# Changes to a minibinder against ribonuclease VapC

The target is ribonuclease VapC from Pseudomonadota.

Target sequence: MRYMLDTNICIYLIKNDPAHVAKKFAHLNYGDAVISVITLAELRFGAFISKYREQEEQAILGLLEDIPVLSFDETITFSYAKLRAAIPDRRKDALDRLIAAHAVAADCILVTNNEADFKDYPNLTWENWVSGC

Starting binder sequence: MEGLSPEERERKRRELREIVRELRRLFKDEEMPDEERVRRLRRLVRRLREVVGLEVDEERVERIARRPEELRKFLFKVRQIARVEYPIIMVPE

The predicted pose of the binder on its target:
Amino acid sequence: MRYMLDTNICIYLIKNDPAHVAKKFAHLNYGDAVISVITLAELRFGAFISKYREQEEQAILGLLEDIPVLSFDETITFSYAKLRAAIPDRRKDALDRLIAAHAVAADCILVTNNEADFKDYPNLTWENWVSGC
Amino acid sequence: MEGLSPEERERKRRELREIVRELRRLFKDEEMPDEERVRRLRRLVRRLREVVGLEVDEERVERIARRPEELRKFLFKVRQIARVEYPIIMVPE
Repeated sequence: MRYMLDTNICIYLIKNDPAHVAKKFAHLNYGDAVISVITLAELRFGAFISKYREQEEQAILGLLEDIPVLSFDETITFSYAKLRAAIPDRRKDALDRLIAAHAVAADCILVTNNEADFKDYPNLTWENWVSGC
Repeated sequence: MEGLSPEERERKRRELREIVRELRRLFKDEEMPDEERVRRLRRLVRRLREVVGLEVDEERVERIARRPEELRKFLFKVRQIARVEYPIIMVPE
């Protein structure tokens, strides 16, 4: 199946900016895009510390109506170990590594605007919906 | 086209928001008889045509109203139209 959206792509959808991200998402069917529970945690943290907490929490609830959340369980840890071993001792963001491992384990295409952060992970397929048509 | 006056654009935004709310009710009410769900969806589809030009023929109205998975897909589609055409903060009802 499908696409796993990173945190920034979710934010672009909530803001509808850039508009072509929402347009690309609109051509999908329900269930074609998912997010990791790790991404949900990041979104909730951002809302929690925001000046506009209640508004942002409501936006997240709306997003969740459209996008299923995948749990991060023990089976994903094998993918994590392989990805981390392949890029040892790097200054990779720990959350990005968890999300990459989740996308590989769930057989998803990771959607990101920061392909440089993800391009080196083995077995990870990614797309950039911001710079791509 | 988006050449509508600000007042017309806001009116359509409010109507679309109400349509989404009513679609959500159709999806969540598991006890509603299929025939009533069909009637309500038919009215909502007519309103959708007027607001955003979405065409849904009668066969699809029947299929969508009688199958929960199809109704979920339709609700998703209408929600994305609202996001693209009239970007506003999405609020759960």

All structures and binding effects described here come from computation, not measurement.

## V84I

Binder Val84, in helix 4, packs against target Ala22 and Lys23. The predicted effect of V84I on binding is neutral, so the starting design remains the running best. Isoleucine keeps that packing and makes a backbone hydrogen bond to target Asn16. The site appears to accept either branched hydrophobic side chain.

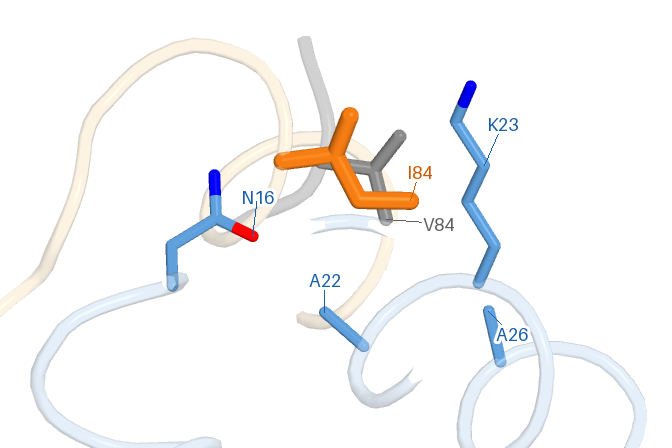
V84I beside target Asn16, Ala22, Lys23 and Ala26, with the old side chain gray, the new one orange and target residues blue. In every panel, a dashed line is a polar contact in that particular model; the description keeps to bonds found in a majority of the models.

## R72E

Binder Arg72, also in helix 4, lies against target Tyr30. Versus the running best, the R72E variant is probably a much weaker binder, and it is dropped. It has no reliable pose, so its contacts are unknown. A shorter, negative side chain may be a poor substitute for arginine beside the aromatic ring.

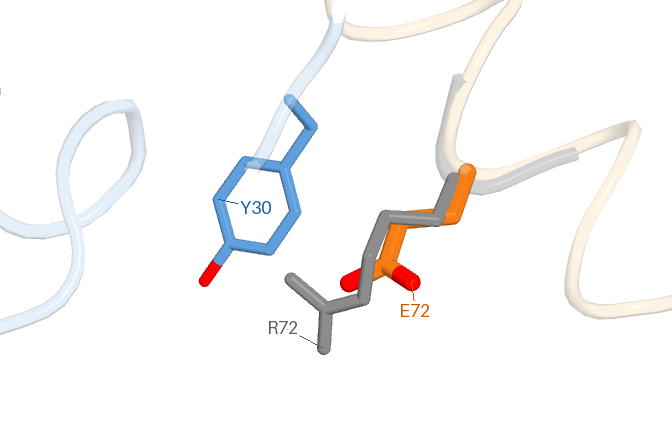
R72E beside target Tyr30.

## R17L, I89E and M90W

Binder Arg17 in helix 1 and Ile89 in the C-terminal loop have no lasting target contact, while Met90 only grazes target Ala59. The variant shows improved predicted binding and becomes the running best.

Trp90 packs against target Ala59 and Gly62, whereas Leu17 and Glu89 form no stable contacts. Some interactions lapse elsewhere, including the salt bridge from binder Arg83 to target Asp66. Burial of the large indole ring is a plausible source of the gain, but no variant separates the three changes.

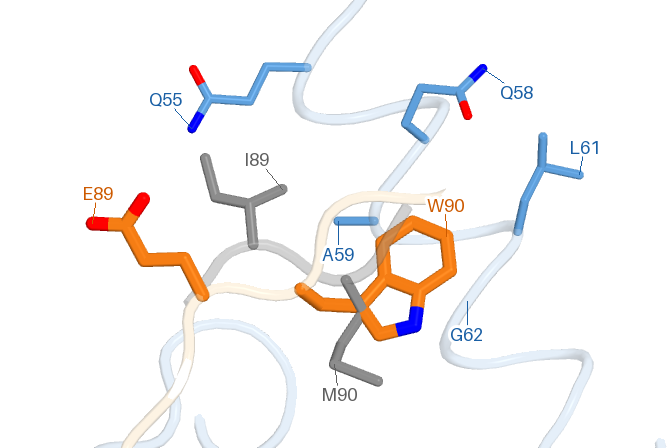
M90W and I89E near target Gln55, Gln58, Ala59, Leu61 and Gly62.

## Q80R

Binder Gln80, in helix 4, rests on target Phe25 and Ala26 and hydrogen-bonds to Asp66. The Q80R variant is predicted to bind far less strongly than the running best and is set aside. No dependable pose emerges. Although arginine could in principle pair with Asp66, the site may need the size and hydrogen-bonding geometry of glutamine.

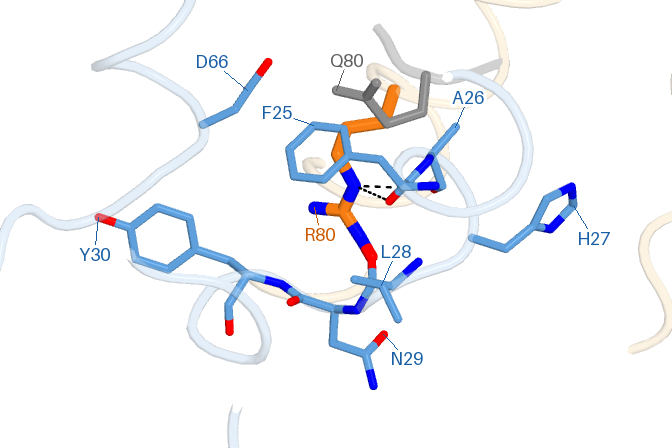
Q80R with target Phe25 through Tyr30 and Asp66.

## K73E

Binder Lys73, in helix 4, makes only marginal contact with target Tyr30. The computed effect of K73E on binding is favorable, and the change is carried forward.

Glu73 packs against target Asn29 and hydrogen-bonds to the Tyr30 backbone. The pose shifts: binder Lys77 gains a hydrogen bond to the target Leu28 backbone, and Arg83 recovers its salt bridge to Asp66. Unlike lysine, glutamate can accept a hydrogen bond from a backbone NH, which may help anchor this target loop.

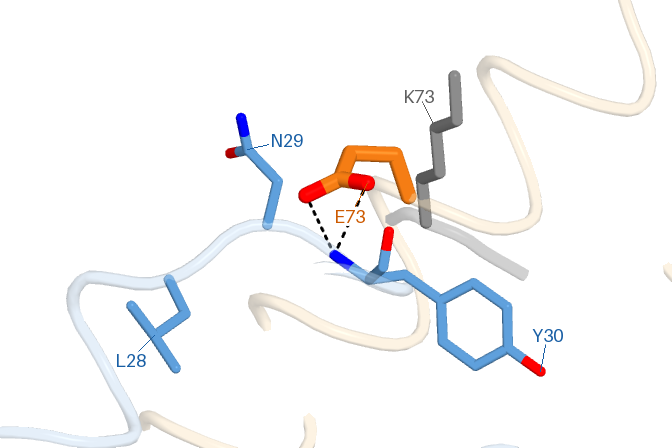
K73E beside target Leu28, Asn29 and Tyr30.

## P92A

In the running best, binder Pro92 of the C-terminal loop packs against target Tyr52. The P92A variant is probably the weaker binder of the two, so proline stays. Ala92 holds no consistent contact. The proline ring likely supplies both a nonpolar surface and a restraint on the end of the chain.

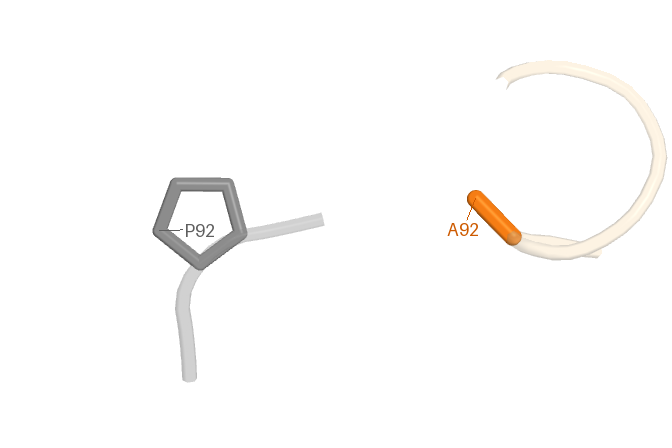
P92A, with the old binder superposed on the new pose and no target residue close enough to draw.

## R79K

Binder Arg79, in helix 4, forms salt bridges with target Glu65 and Asp66, packs on Glu65 and hydrogen-bonds to the Gly62 backbone. The R79K variant shows essentially unchanged modelled binding and is not adopted. Lysine preserves these interactions and also packs against Asp66. This acidic patch seems satisfied by either long, positive side chain.

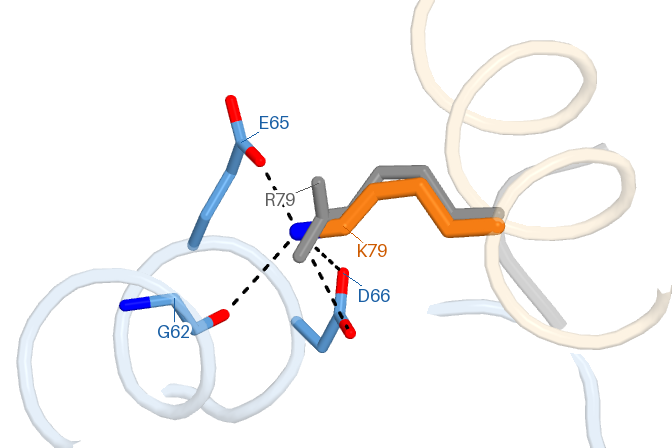
R79K beside target Gly62, Glu65 and Asp66.

## P87N

Binder Pro87, in the C-terminal loop, lies against target Asn16. The P87N variant is expected to bind more strongly than the running best and replaces it.

Asn87 hydrogen-bonds to Asn16, as binder Arg83 now does too, and Trp90 gains packing against target Leu13. Meanwhile, Arg79 loses its bond to target Gly62 and Arg83 its salt bridge to Asp66. An amide probably complements Asn16 better than a proline ring, and removing proline may also let the loop settle differently.

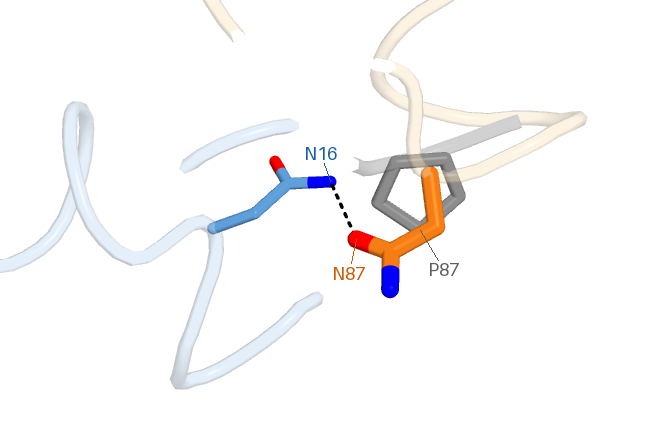
P87N beside target Asn16.

## R72Y, R79H and E89H

Binder Arg72 now hydrogen-bonds to target Tyr30 as well as packing on it, Arg79 pairs with Glu65 and Asp66, and Glu89 only brushes Gln55. The predicted effect of these changes on binding is strongly unfavorable, and none is kept.

The variant has no trustworthy pose. Mostly neutral histidine would be expected to weaken the salt bridges at position 79, and tyrosine may not reproduce the Arg72 contacts, but the individual contributions are unresolved.

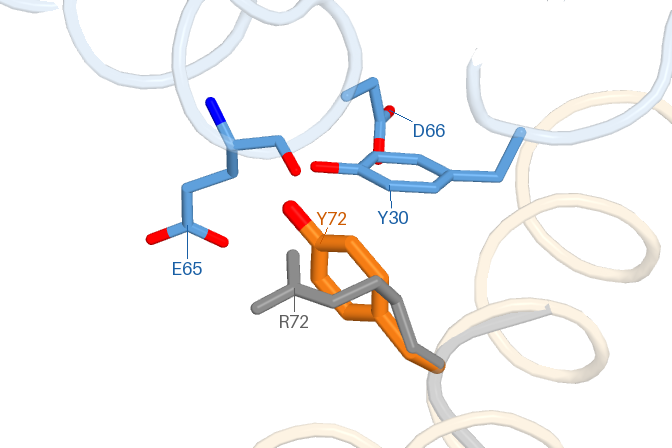
R72Y with target Tyr30, Glu65 and Asp66, the variant superposed on the earlier design's pose.

## E73Q, K77F and E89K

Binder Glu73 engages target Asn29 and Tyr30, Lys77 in helix 4 hydrogen-bonds to Asn29 and the Leu28 backbone, and Glu89 skims Gln55. This variant is probably about as good a binder as the running best, which is retained.

Gln73 keeps the glutamate's contacts, suggesting that they need no charge. Phe77 has no persistent contact, while Lys89 packs against target Lys15 and Asn16. The pose shifts, restoring the Arg83 salt bridge to target Asp66 but parting Trp90 from target Leu13. Gains and losses may cancel.

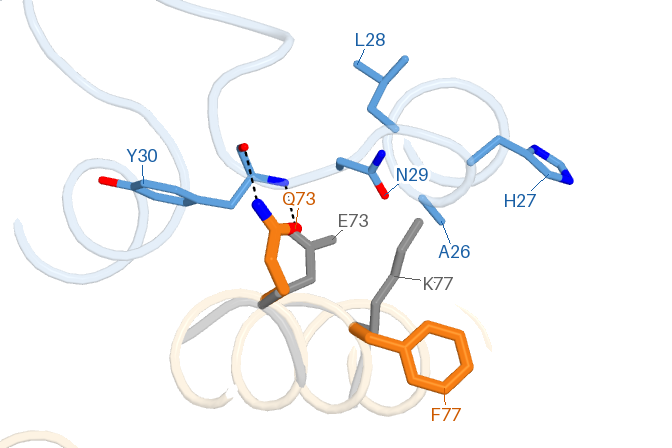
E73Q and K77F near target Ala26, His27, Leu28, Asn29 and Tyr30.

## E73Q, F76I and R79A

Binder Phe76, in helix 4, nestles among target Phe25, Leu28, Asn29, Tyr30 and Asp66. It is flanked by Glu73, at target Asn29 and Tyr30, and Arg79, at Glu65 and Asp66. The variant shows sharply reduced predicted binding and is discarded.

Its placement on the target is uncertain. Since Gln73 was tolerated in the preceding combination, the loss of the aromatic ring, the positive charge or both is the likelier cause.

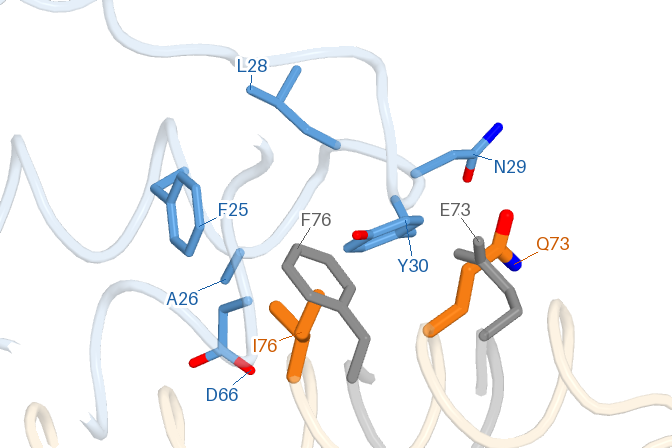
F76I and E73Q with target Phe25, Ala26, Leu28, Asn29, Tyr30 and Asp66.

## R83L

Binder Arg83, in helix 4, hydrogen-bonds to the target Leu13 backbone and, through both side chain and backbone, to Asn16. The R83L variant is computed to bind much less strongly than the running best, so arginine stays.

Leu83 keeps the backbone bond to Asn16 and packs against Asn16 and Ala22, but its side chain cannot hydrogen-bond. Binder Trp90 also loses contact with target Ile67, and Pro92 with Leu61, its partner in the running best. Nonpolar packing apparently cannot replace the long reach of arginine's donor groups.

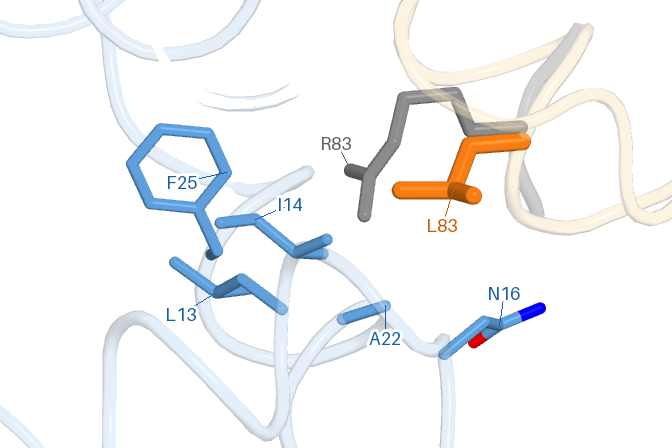
R83L among target Leu13, Ile14, Asn16, Ala22 and Phe25.

## Q80H

Binder Gln80 still combines packing on target Phe25 and Ala26 with a hydrogen bond to Asp66. The modelled effect of Q80H on binding is strongly unfavorable, and the change is not kept.

His80 retains the packing but not the hydrogen bond, and binder Arg83 loses its side-chain bond to target Asn16. Together with Q80R, this suggests that glutamine places its donor group in a way that neither a rigid ring nor a longer chain matches.

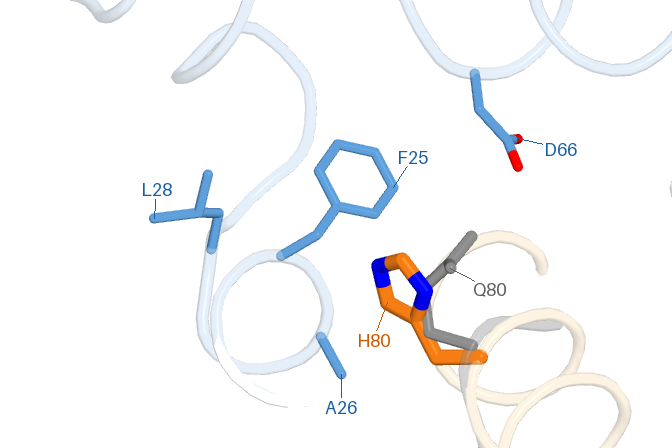
Q80H beside target Phe25, Ala26, Leu28 and Asp66.

## E73Q, F76Y and R83S

Binder Glu73 contacts target Asn29 and Tyr30, Phe76 sits between Phe25, the Leu28–Tyr30 loop and Asp66, and Arg83 bonds to Leu13 and Asn16. Versus the running best, this variant is probably a far weaker binder, and it is dropped.

Gln73 and Tyr76 preserve the earlier contacts, and Tyr76 adds a hydrogen bond to the target Phe25 backbone. Ser83 keeps only the backbone bond to Asn16, and binder Trp90 loses its packing on target Leu13, Ile14 and Phe25. The R83L result makes removal of arginine a likely contributor, although a cost from the tyrosine cannot be excluded.

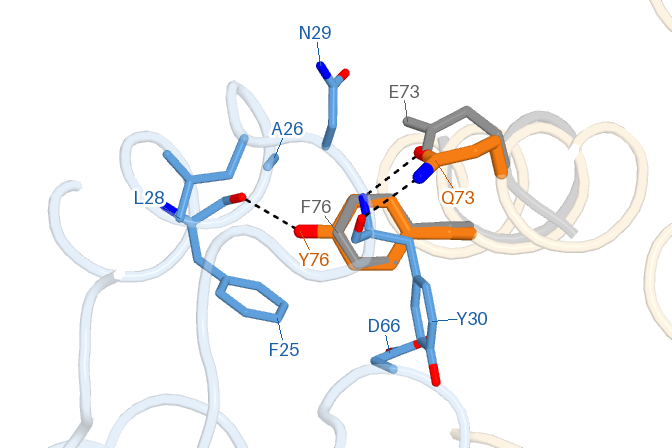
F76Y and E73Q beside target Phe25, Ala26, Leu28, Asn29, Tyr30 and Asp66.

## F76K

The ring of binder Phe76 packs against target Phe25, Leu28, Asn29, Tyr30 and Asp66. The F76K variant shows greatly reduced computed binding and is not carried forward.

Lys76 hydrogen-bonds to the Phe25 and Leu28 backbones but packs only against Phe25 and Asp66. Binder Lys77 also loses its bond to target Leu28. The new hydrogen bonds probably cannot repay the lost ring packing and the cost of partly burying a charge.

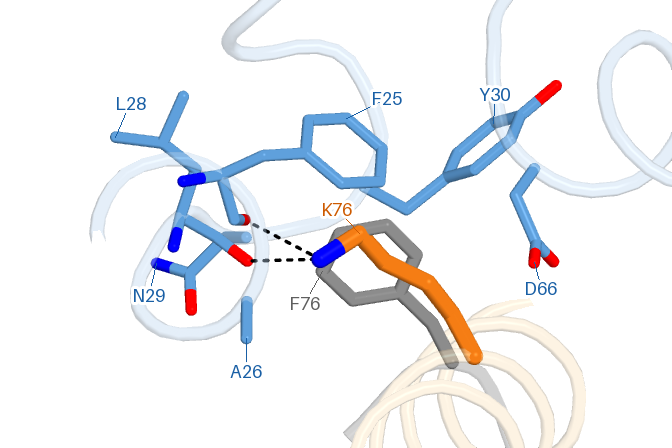
F76K among target Phe25, Ala26, Leu28, Asn29, Tyr30 and Asp66.

## E73W, V84A and N87D

Binder Glu73 bonds to the target Tyr30 backbone, Val84 rests on Ala22 and Lys23, and Asn87 bonds to Asn16. The variant is predicted to bind far less strongly than the running best and is set aside.

No clear pose is obtained. Tryptophan adds bulk and removes a hydrogen-bond acceptor, alanine offers less packing surface, and aspartate trades a donor for a charge. Any of these could contribute.

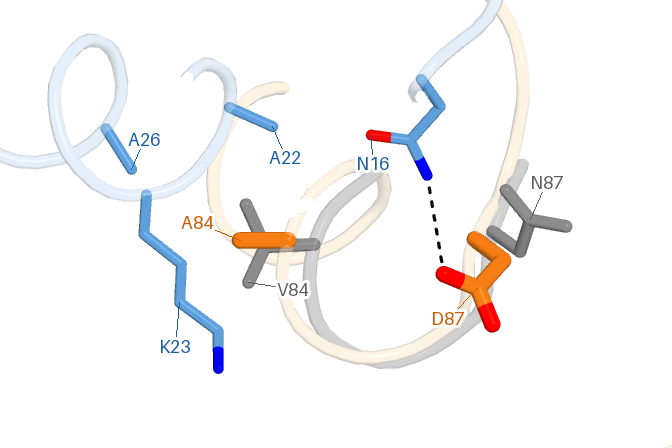
V84A and N87D near target Asn16, Ala22, Lys23 and Ala26.

## Overall best design

The best design carries R17L, K73E, P87N, I89E and M90W. Its predicted binding is much stronger than that of the starting design, and its interface is modelled with confidence.

Final binder sequence: MEGLSPEERERKRRELLEIVRELRRLFKDEEMPDEERVRRLRRLVRRLREVVGLEVDEERVERIARRPEELREFLFKVRQIARVEYNIEWVPE

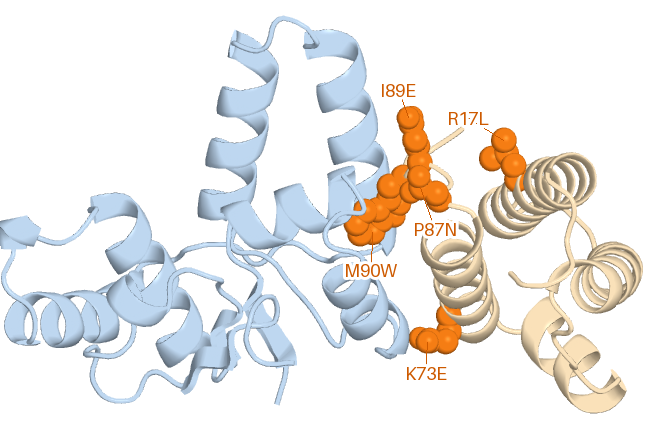
The whole final complex, with the target pale blue, the binder pale orange and side chains that differ from the start shown as orange spheres.

## What the predictions favor against VapC

The binder's helix 4 carries most of the interface. The predictions favor phenylalanine at position 76 against target Phe25 and the Leu28–Tyr30 loop, glutamine at 80 for Asp66, and arginine at 83 for Asn16 and the Leu13 backbone. Target Tyr30 is suited by arginine at 72 and a hydrogen-bond acceptor at 73, either glutamate or possibly glutamine. Position 79 takes arginine or lysine opposite target Glu65 and Asp66, and binder Arg24 in helix 1 also pairs with Glu65. Valine or isoleucine serves at 84.

In the binder's C-terminal loop, the models favor asparagine at 87 for target Asn16 and proline at 92. Trp90, though never tested alone, ends up packed widely against the target, including Leu13, Ile14, Phe25, Leu63 and Ile67, and hydrogen-bonds to Asp66 and the Gly62 backbone. Positions 77 and 89 appear more permissive, on the evidence of combined changes.

The predictions argue against glutamate at 72, lysine at 76, arginine or histidine at 80, leucine at 83 and alanine at 92. Removing the positive charge at 79 is also suspect, although it was tried only alongside other changes.